# Side-chain swaps in a minibinder against a ribbon-helix-helix protein

The starting design was a 63-residue minibinder with two helices joined by an acidic loop, and it could not be placed on its target with any confidence. The target was a ribbon-helix-helix domain-containing protein from Gammaproteobacteria, possibly one domain of it.

Target sequence: MKKTFKTRNAELAGIGRTSFRLEDTTWTALDMLAAKRGIRWQNWASEVLATQPDAPNRTALIRAALADELMAEQIHTIAESGSVEADSHHEIIGNGYWRLNDEQLQSELDGATIVTRDSSFAAFTLLTGYKDKSYGGSPFVIIQNELRGQLHLMIAPDVD

Starting binder: SSDDEYDEARHFLPRIYKKVKKEIKKYAEDDDDNDDVEEILEIVERQMKRILKFIYKFFEIIQ

Backbone model:
Amino acid sequence: MKKTFKTRNAELAGIGRTSFRLEDTTWTALDMLAAKRGIRWQNWASEVLATQPDAPNRTALIRAALADELMAEQIHTIAESGSVEADSHHEIIGNGYWRLNDEQLQSELDGATIVTRDSSFAAFTLLTGYKDKSYGGSPFVIIQNELRGQLHLMIAPDVD
Amino acid sequence: SSDDEYDEARHFLPRIYKKVKKEIKKYAEDDDDNDDVEEILEIVERQMKRILKFIYKFFEIIQ
């Protein structure tokens, strides 16, 4: 087995001329993620770097964003397949877990009291809150998937 | 019990790790020698632990 690095150079919007040296495997994964979004790797990288324009290590930021996007993709995949093991608490759709699309997420947020928000992940925002003030503290956690068109996860202790 | 209600995240997040590992290994020609793959998986594990702590701390507080 050989480890093959490739350097790609690009003019990135808002950043300027930039180069990255990554292993071929990493470039392949990055190209696949960008293609799923209908964009080129340069657009993907520009968006990532724009979140932290003063980051001292741009390659590390790229790798962290790749990891977070891979996680977000798998949350979406699991949420889509939620009926596969209907008798298990391990499924996305089951006791204590709900999948939400964008419209359902907005509906939950409109009816909720949001307590905390953690936006420090590249592809997620974590939310805590209570579903309705009239319920006296029915709590939830939402993992908001920041990738376009992908499903979100709501976690709550009881279904009823 | 309320402790059983918080166990769901402990099962869900390791499943994400397994699927990410499977997905990224598709791009490796051999299964155990890619430093970028290992670094990415370490990041995934750290982010999973952060998410678990966030969920656990919130549900523990509200009892």

All structures here were modeled, and every effect on binding is a prediction rather than a measurement. Each mutant was built on, and compared with, the incumbent, meaning the best design up to that point. Swaps always name binder residues.

## I43→T + M48→T

Two hydrophobic residues of helix 2, neither with known contacts, became threonine. The predicted outcome was a loss of affinity. The pose stayed uncertain, though threonine's low helix propensity may have counted against the pair. The starting design remained the incumbent.

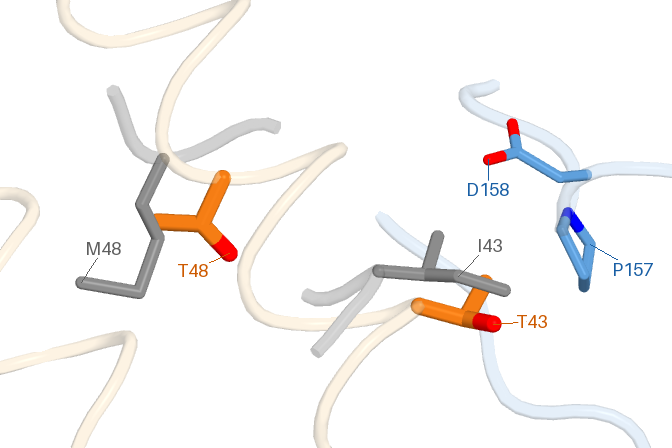
I43→T + M48→T near target P157 and D158, with the old binder laid onto the new pose; close-ups show old side chains in gray, new ones in orange and target residues in blue. Here and below, any dashes link polar atoms that lie close in one sampled model; the description keeps to bonds found in a majority of the models.

## V20→A + Y27→N

Both swaps shrank helix 1 side chains that had no assignable partners. Relative to the incumbent, the modeled interaction was weaker. No reliable placement emerged to explain why, and the mutant was dropped.

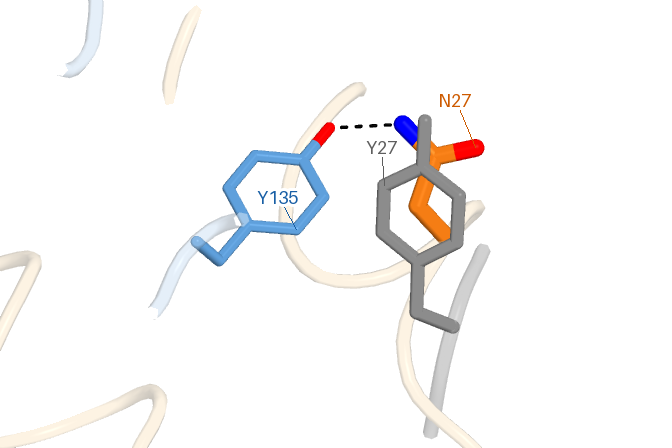
Y27→N near target Y135, with the old binder laid onto the new pose.

## I24→Y + V44→I

This mutant enlarged a hydrophobic residue in each helix, again with no established contacts. Following the swaps, the complex showed impaired binding in the model. The added bulk did not settle the pose and was not kept.

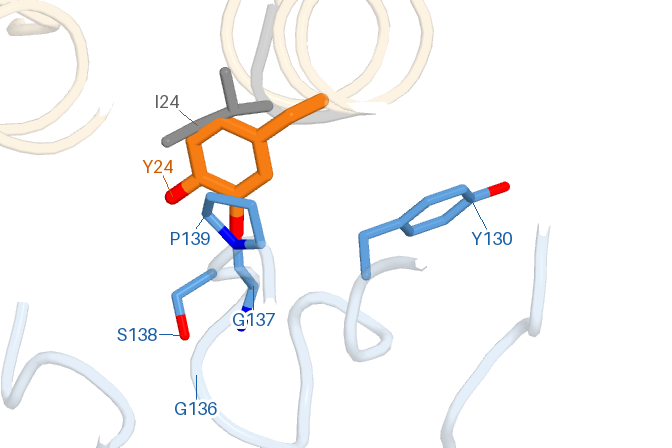
I24→Y near target Y130, S138 and P139, with the old binder laid onto the new pose.

## D35→E + I43→W

A loop acid was lengthened and a large ring was added to helix 2, at positions whose partners were unknown. Predicted affinity fell. The binder's placement remained too doubtful to suggest a cause, and the incumbent stood.

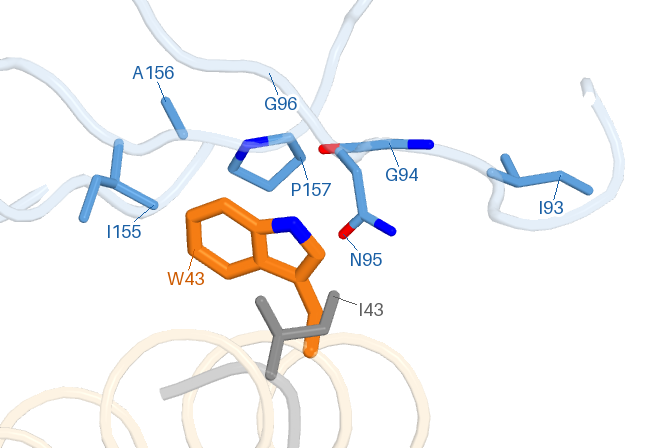
I43→W near target I93, I155 and P157, with the old binder laid onto the new pose.

## E5→D + R50→H

An acid in helix 1 was shortened, and an arginine in helix 2 became mostly neutral histidine. Neither had defined contacts. The interaction was predicted to be weaker than the incumbent's. With the pose still unresolved, no structural reason could be given, and both swaps were discarded.

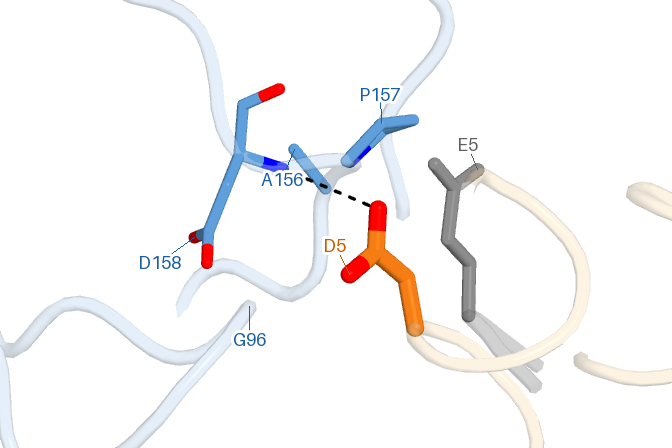
E5→D near target G96, A156, P157 and D158.

## F12→L + Q47→N

A ring in helix 1 became leucine and an amide in helix 2 was shortened, neither having a known partner. The complex showed improved binding in the model and became the incumbent.

The binder now had a credible pose. L12 lay against target I78, Y97 and L153, a hydrophobic patch where a helix meets strands. N47 hydrogen-bonded to target D68 and rested against M71 and F121. The smaller side chains may have let both helices seat, but their separate contributions were unknown.

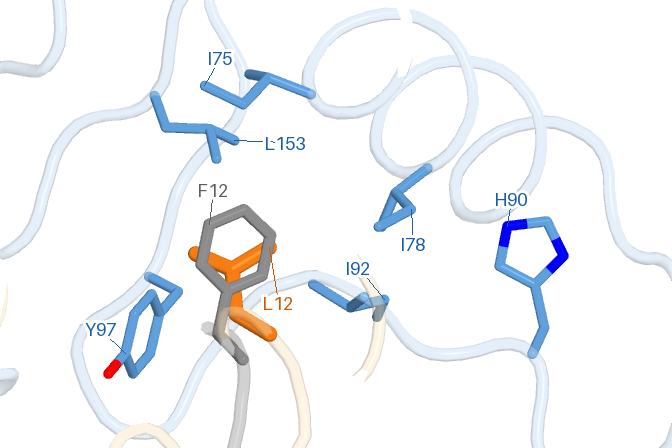
F12→L among target I75, I78, Y97 and L153.

## V44→I + R50→V

In helix 2, V44 had touched target A67 and M71. R50 had formed a salt bridge with target D118, hydrogen-bonded to S120 and lain along F121. The predicted outcome was a large loss of affinity, and the pose became uncertain. Valine could supply neither polar interaction, and isoleucine may have crowded the target helix. The mutant was rejected.

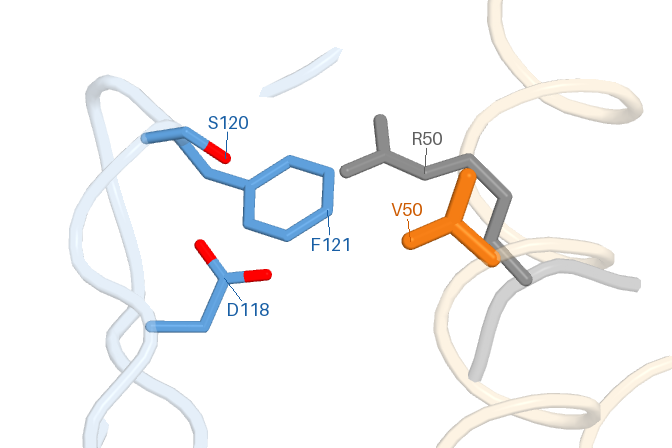
R50→V beside target D118, S120 and F121.

## D35→E + D36→Q

Both loop aspartates had hydrogen-bonded to target E23 through their backbones, despite its like charge. D36 had also bonded to that residue's backbone and to target T26, and formed a salt bridge with R63. Relative to the incumbent, the modeled interaction was weaker, with no dependable pose. Longer side chains may have disrupted this compact network, outweighing any relief of repulsion. The aspartates stayed.

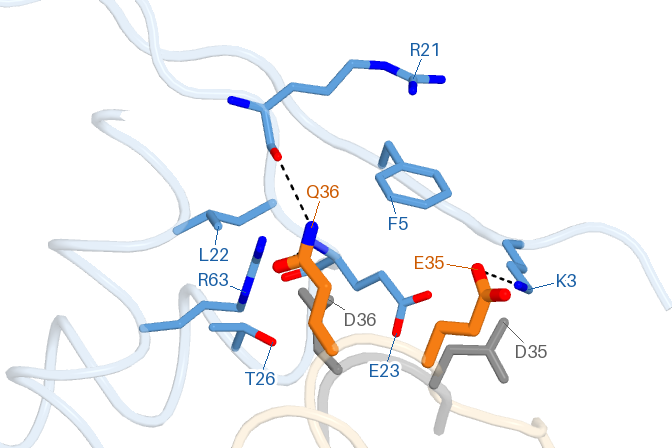
D35→E + D36→Q near target E23, T26 and R63.

## I24→N + N47→V

I24 in helix 1 had touched target L70, while N47 had bonded to target D68 beside M71 and F121. Following the swaps, predicted binding was impaired and the placement became unreliable. Each plausibly mismatched its surroundings, putting an amide against a leucine and a nonpolar group beside an acid. Neither was kept.

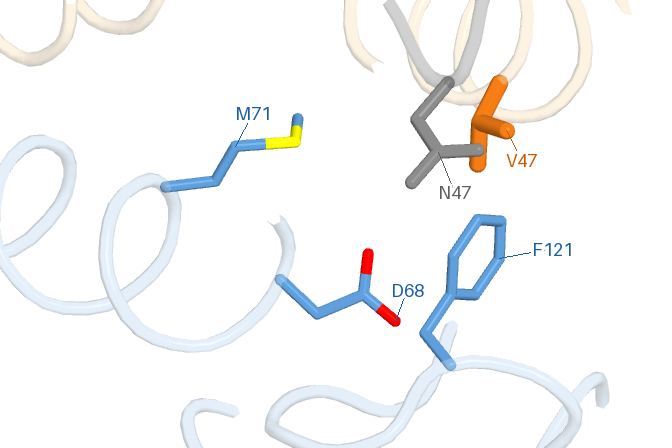
N47→V near target D68, M71 and F121, with the mutant laid onto the earlier design's pose.

## D33→N + I40→Y

D33 in the loop had only grazed target K3, whereas I40 in helix 2 had nestled against target L66 and A67. Predicted affinity dropped sharply, and the model no longer settled on a pose. Tyrosine may have been too large for that spot, although the lost loop charge could also have mattered. The incumbent was unchanged.

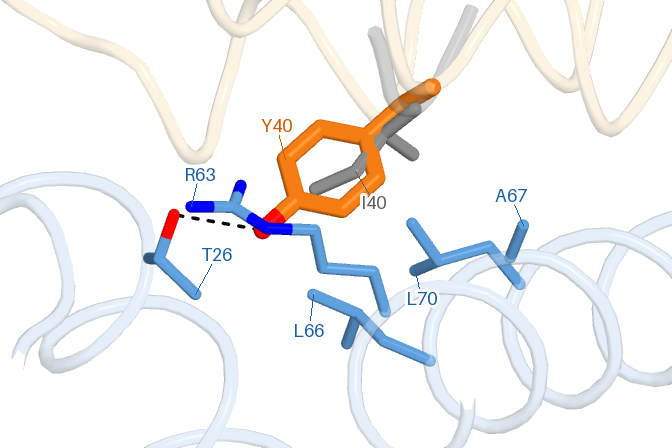
I40→Y near target R63, L66, A67 and L70.

## K19→R + V20→P

In helix 1, K19 had lain along target Q74 and I78, and V20 against target L70, M71 and Q74. The interaction was predicted to be far weaker than the incumbent's, with no trustworthy pose. Arginine preserved the charge, so proline, which lacks the backbone NH a helix needs, was the likelier cause. The pair was set aside.

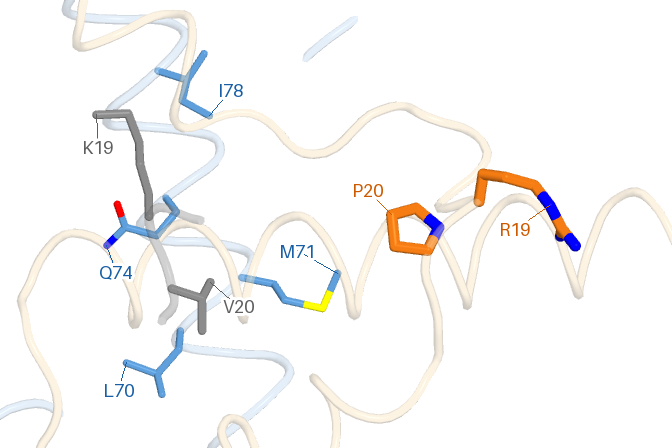
K19→R + V20→P near target L70, M71, Q74 and I78, with the mutant laid onto the earlier design's pose.

## V20→L + F59→H

V20 had sat against target L70, M71 and Q74, and F59 in helix 2 had covered target P139, V141 and I155. The complex showed impaired binding in the model and lost its defined placement. Leucine may have overfilled its site, or histidine may have been too polar for the hydrophobic patch. The incumbent stood.

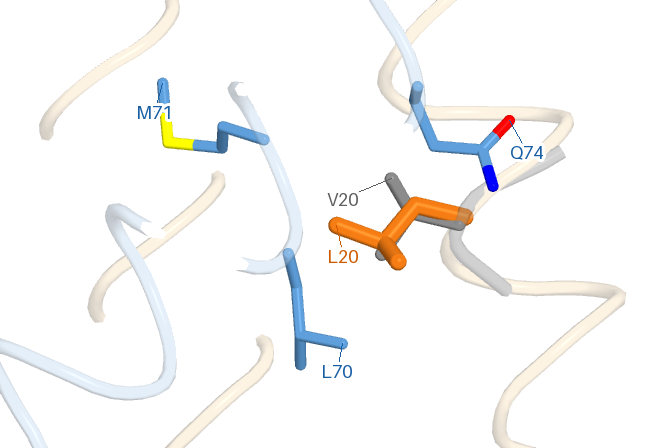
V20→L beside target L70, M71 and Q74.

## E5→L + N47→R

E5 had only brushed target Y97, and N47 had hydrogen-bonded to target D68 beside M71 and F121. The predicted outcome was a large gain of affinity, making this mutant the incumbent.

L5 reached target P139, F140, I155, A156 and P157, a nonpolar surface that should suit leucine better than glutamate. R47 formed a salt bridge with D68 while still lying against M71 and F121. Either or both could have driven the gain. Elsewhere, binder F54 picked up target R117 and D118, and binder I16 left target I78. Binder D36 lost its bonds to target R63 and the E23 backbone, so these were apparently dispensable here.

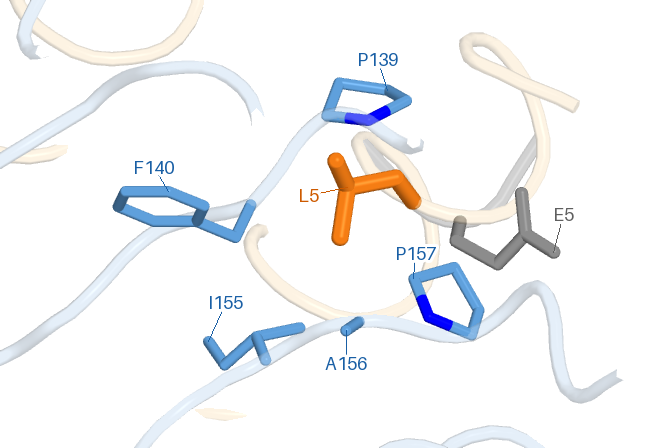
E5→L near target P139, F140, I155 and P157, with the old binder laid onto the new pose.

## E8→Q + R15→H

In helix 1, E8 had bonded to target Y97 through its backbone, and R15 had touched target I78. Relative to the incumbent, the modeled interaction was stronger, and both swaps were carried forward.

Q8 kept the backbone bond, lay against target Y97 and I155, and hydrogen-bonded to the backbone of G96 and A156. An amide can donate to carbonyls where a carboxylate cannot, which may have helped. H15 met target V84, as did binder K19, and binder F58 gained target Y130. The credit could not be divided between the swaps.

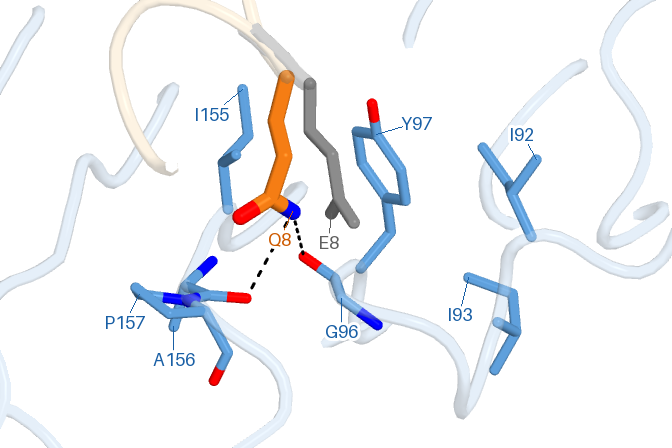
E8→Q among target G96, Y97, I155 and A156.

## H15→K + E23→S

In helix 1, H15 had rested on target V84, and binder E23 had skimmed target Q74. Following the swaps, predicted binding was severely impaired, and the incumbent stayed.

K15 only grazed target I78, and S23 barely reached target L70 and Q74. Binder L5, Q8 and K19 lost target P139, G96 and V84, respectively, suggesting that helix 1 had shifted. The target's V84 loop may favor a compact ring over a long cation, though serine could also have weakened the helix.

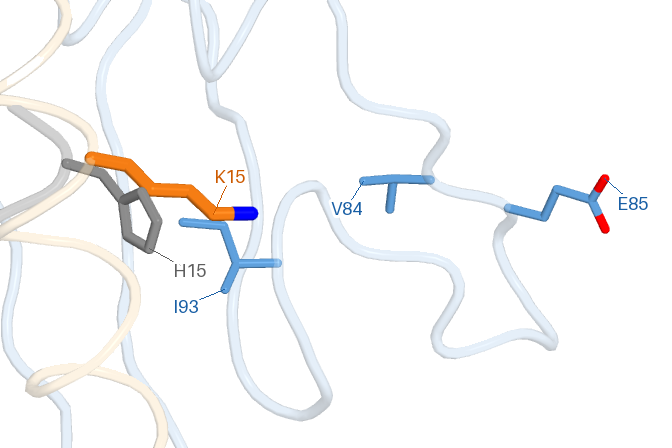
H15→K near target V84, E85 and I93.

## V20→A + I62→K

V20 had fitted against target L70, M71 and Q74, and I62, at the end of helix 2, against target Y130. The prediction was a steep loss of affinity, and the mutant was dropped.

A20 made only glancing contact with L70 and Q74, while K62 still touched Y130. Binder Q8 again lost its bond to target G96, and K19 left V84. Alanine probably underfilled its site, though the new charge at 62 could have contributed.

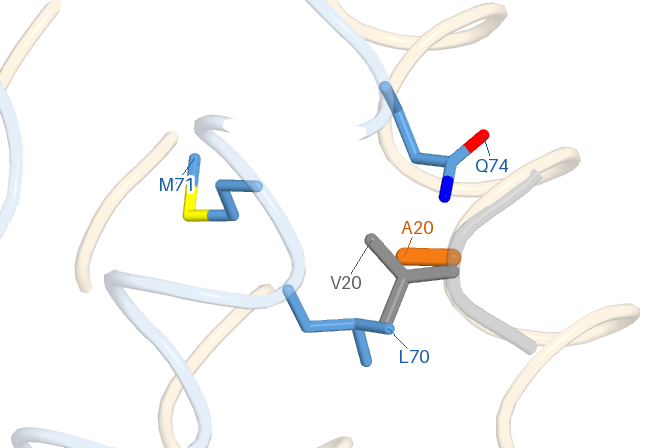
V20→A beside target L70, M71 and Q74.

## L5→E + R47→N

These swaps restored earlier residues. L5 had covered target P139, F140, V141 and I155, and R47 had paired with target D68. The interaction was predicted to be far weaker than the incumbent's, so L5 and R47 stayed.

E5 lay against target I155, A156 and P157, N47 made a hydrogen bond in place of the salt bridge, and Q8 lost target G96. Binder F59 gained target P139 and V141, evidently without compensating. This confirmed the pair's predicted value but again did not separate its members.

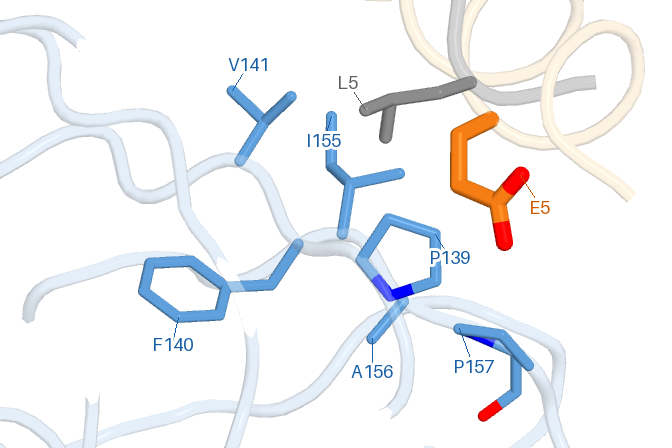
L5→E near target P139, F140, V141 and I155.

## The best design and what the target wants

The best design came from the E8→Q + R15→H mutant and differed from the start by E5→L + E8→Q + F12→L + R15→H + Q47→R. Its modeled interface was confident, and it was predicted to bind far better than the start.

Final binder: SSDDLYDQARHLLPHIYKKVKKEIKKYAEDDDDNDDVEEILEIVERRMKRILKFIYKFFEIIQ

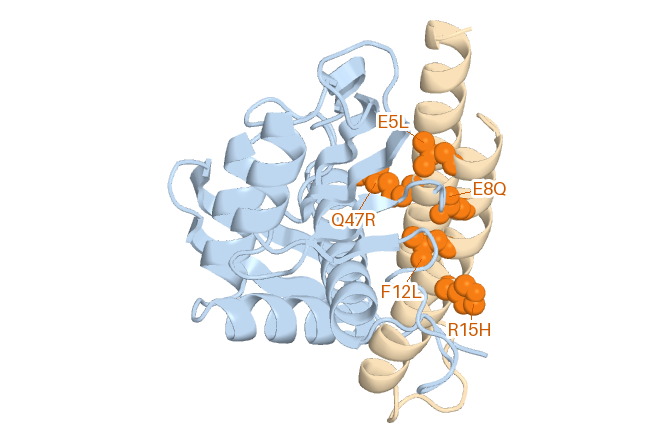
The final complex, with the target in pale blue, the binder in pale orange and side chains that differ from the start as orange spheres.

Because swaps came in pairs, preferences at single positions remain inferences. On helix 1, the predictions favor leucine at 5 for the hydrophobic patch around target P139 and I155, and an amide at 8 for the G96 and A156 backbone. They also favor leucine at 12 against target I78 and Y97, histidine at 15 against V84, and valine at 20 against L70 and M71.

On helix 2, they favor aliphatic residues at 40, 43 and 44 along the target helix from R63 to M71, with arginine at 47 for D68 and at 50 near S120 and F121. Binder I51, F54, I55 and F58, never swapped, covered the target's strands with nonpolar side chains.

The predictions argue against resizing V20 or putting proline there, adding a bulky ring at 40, placing lysine at 15 or an acid at 5, and removing the polar groups at 47 and 50.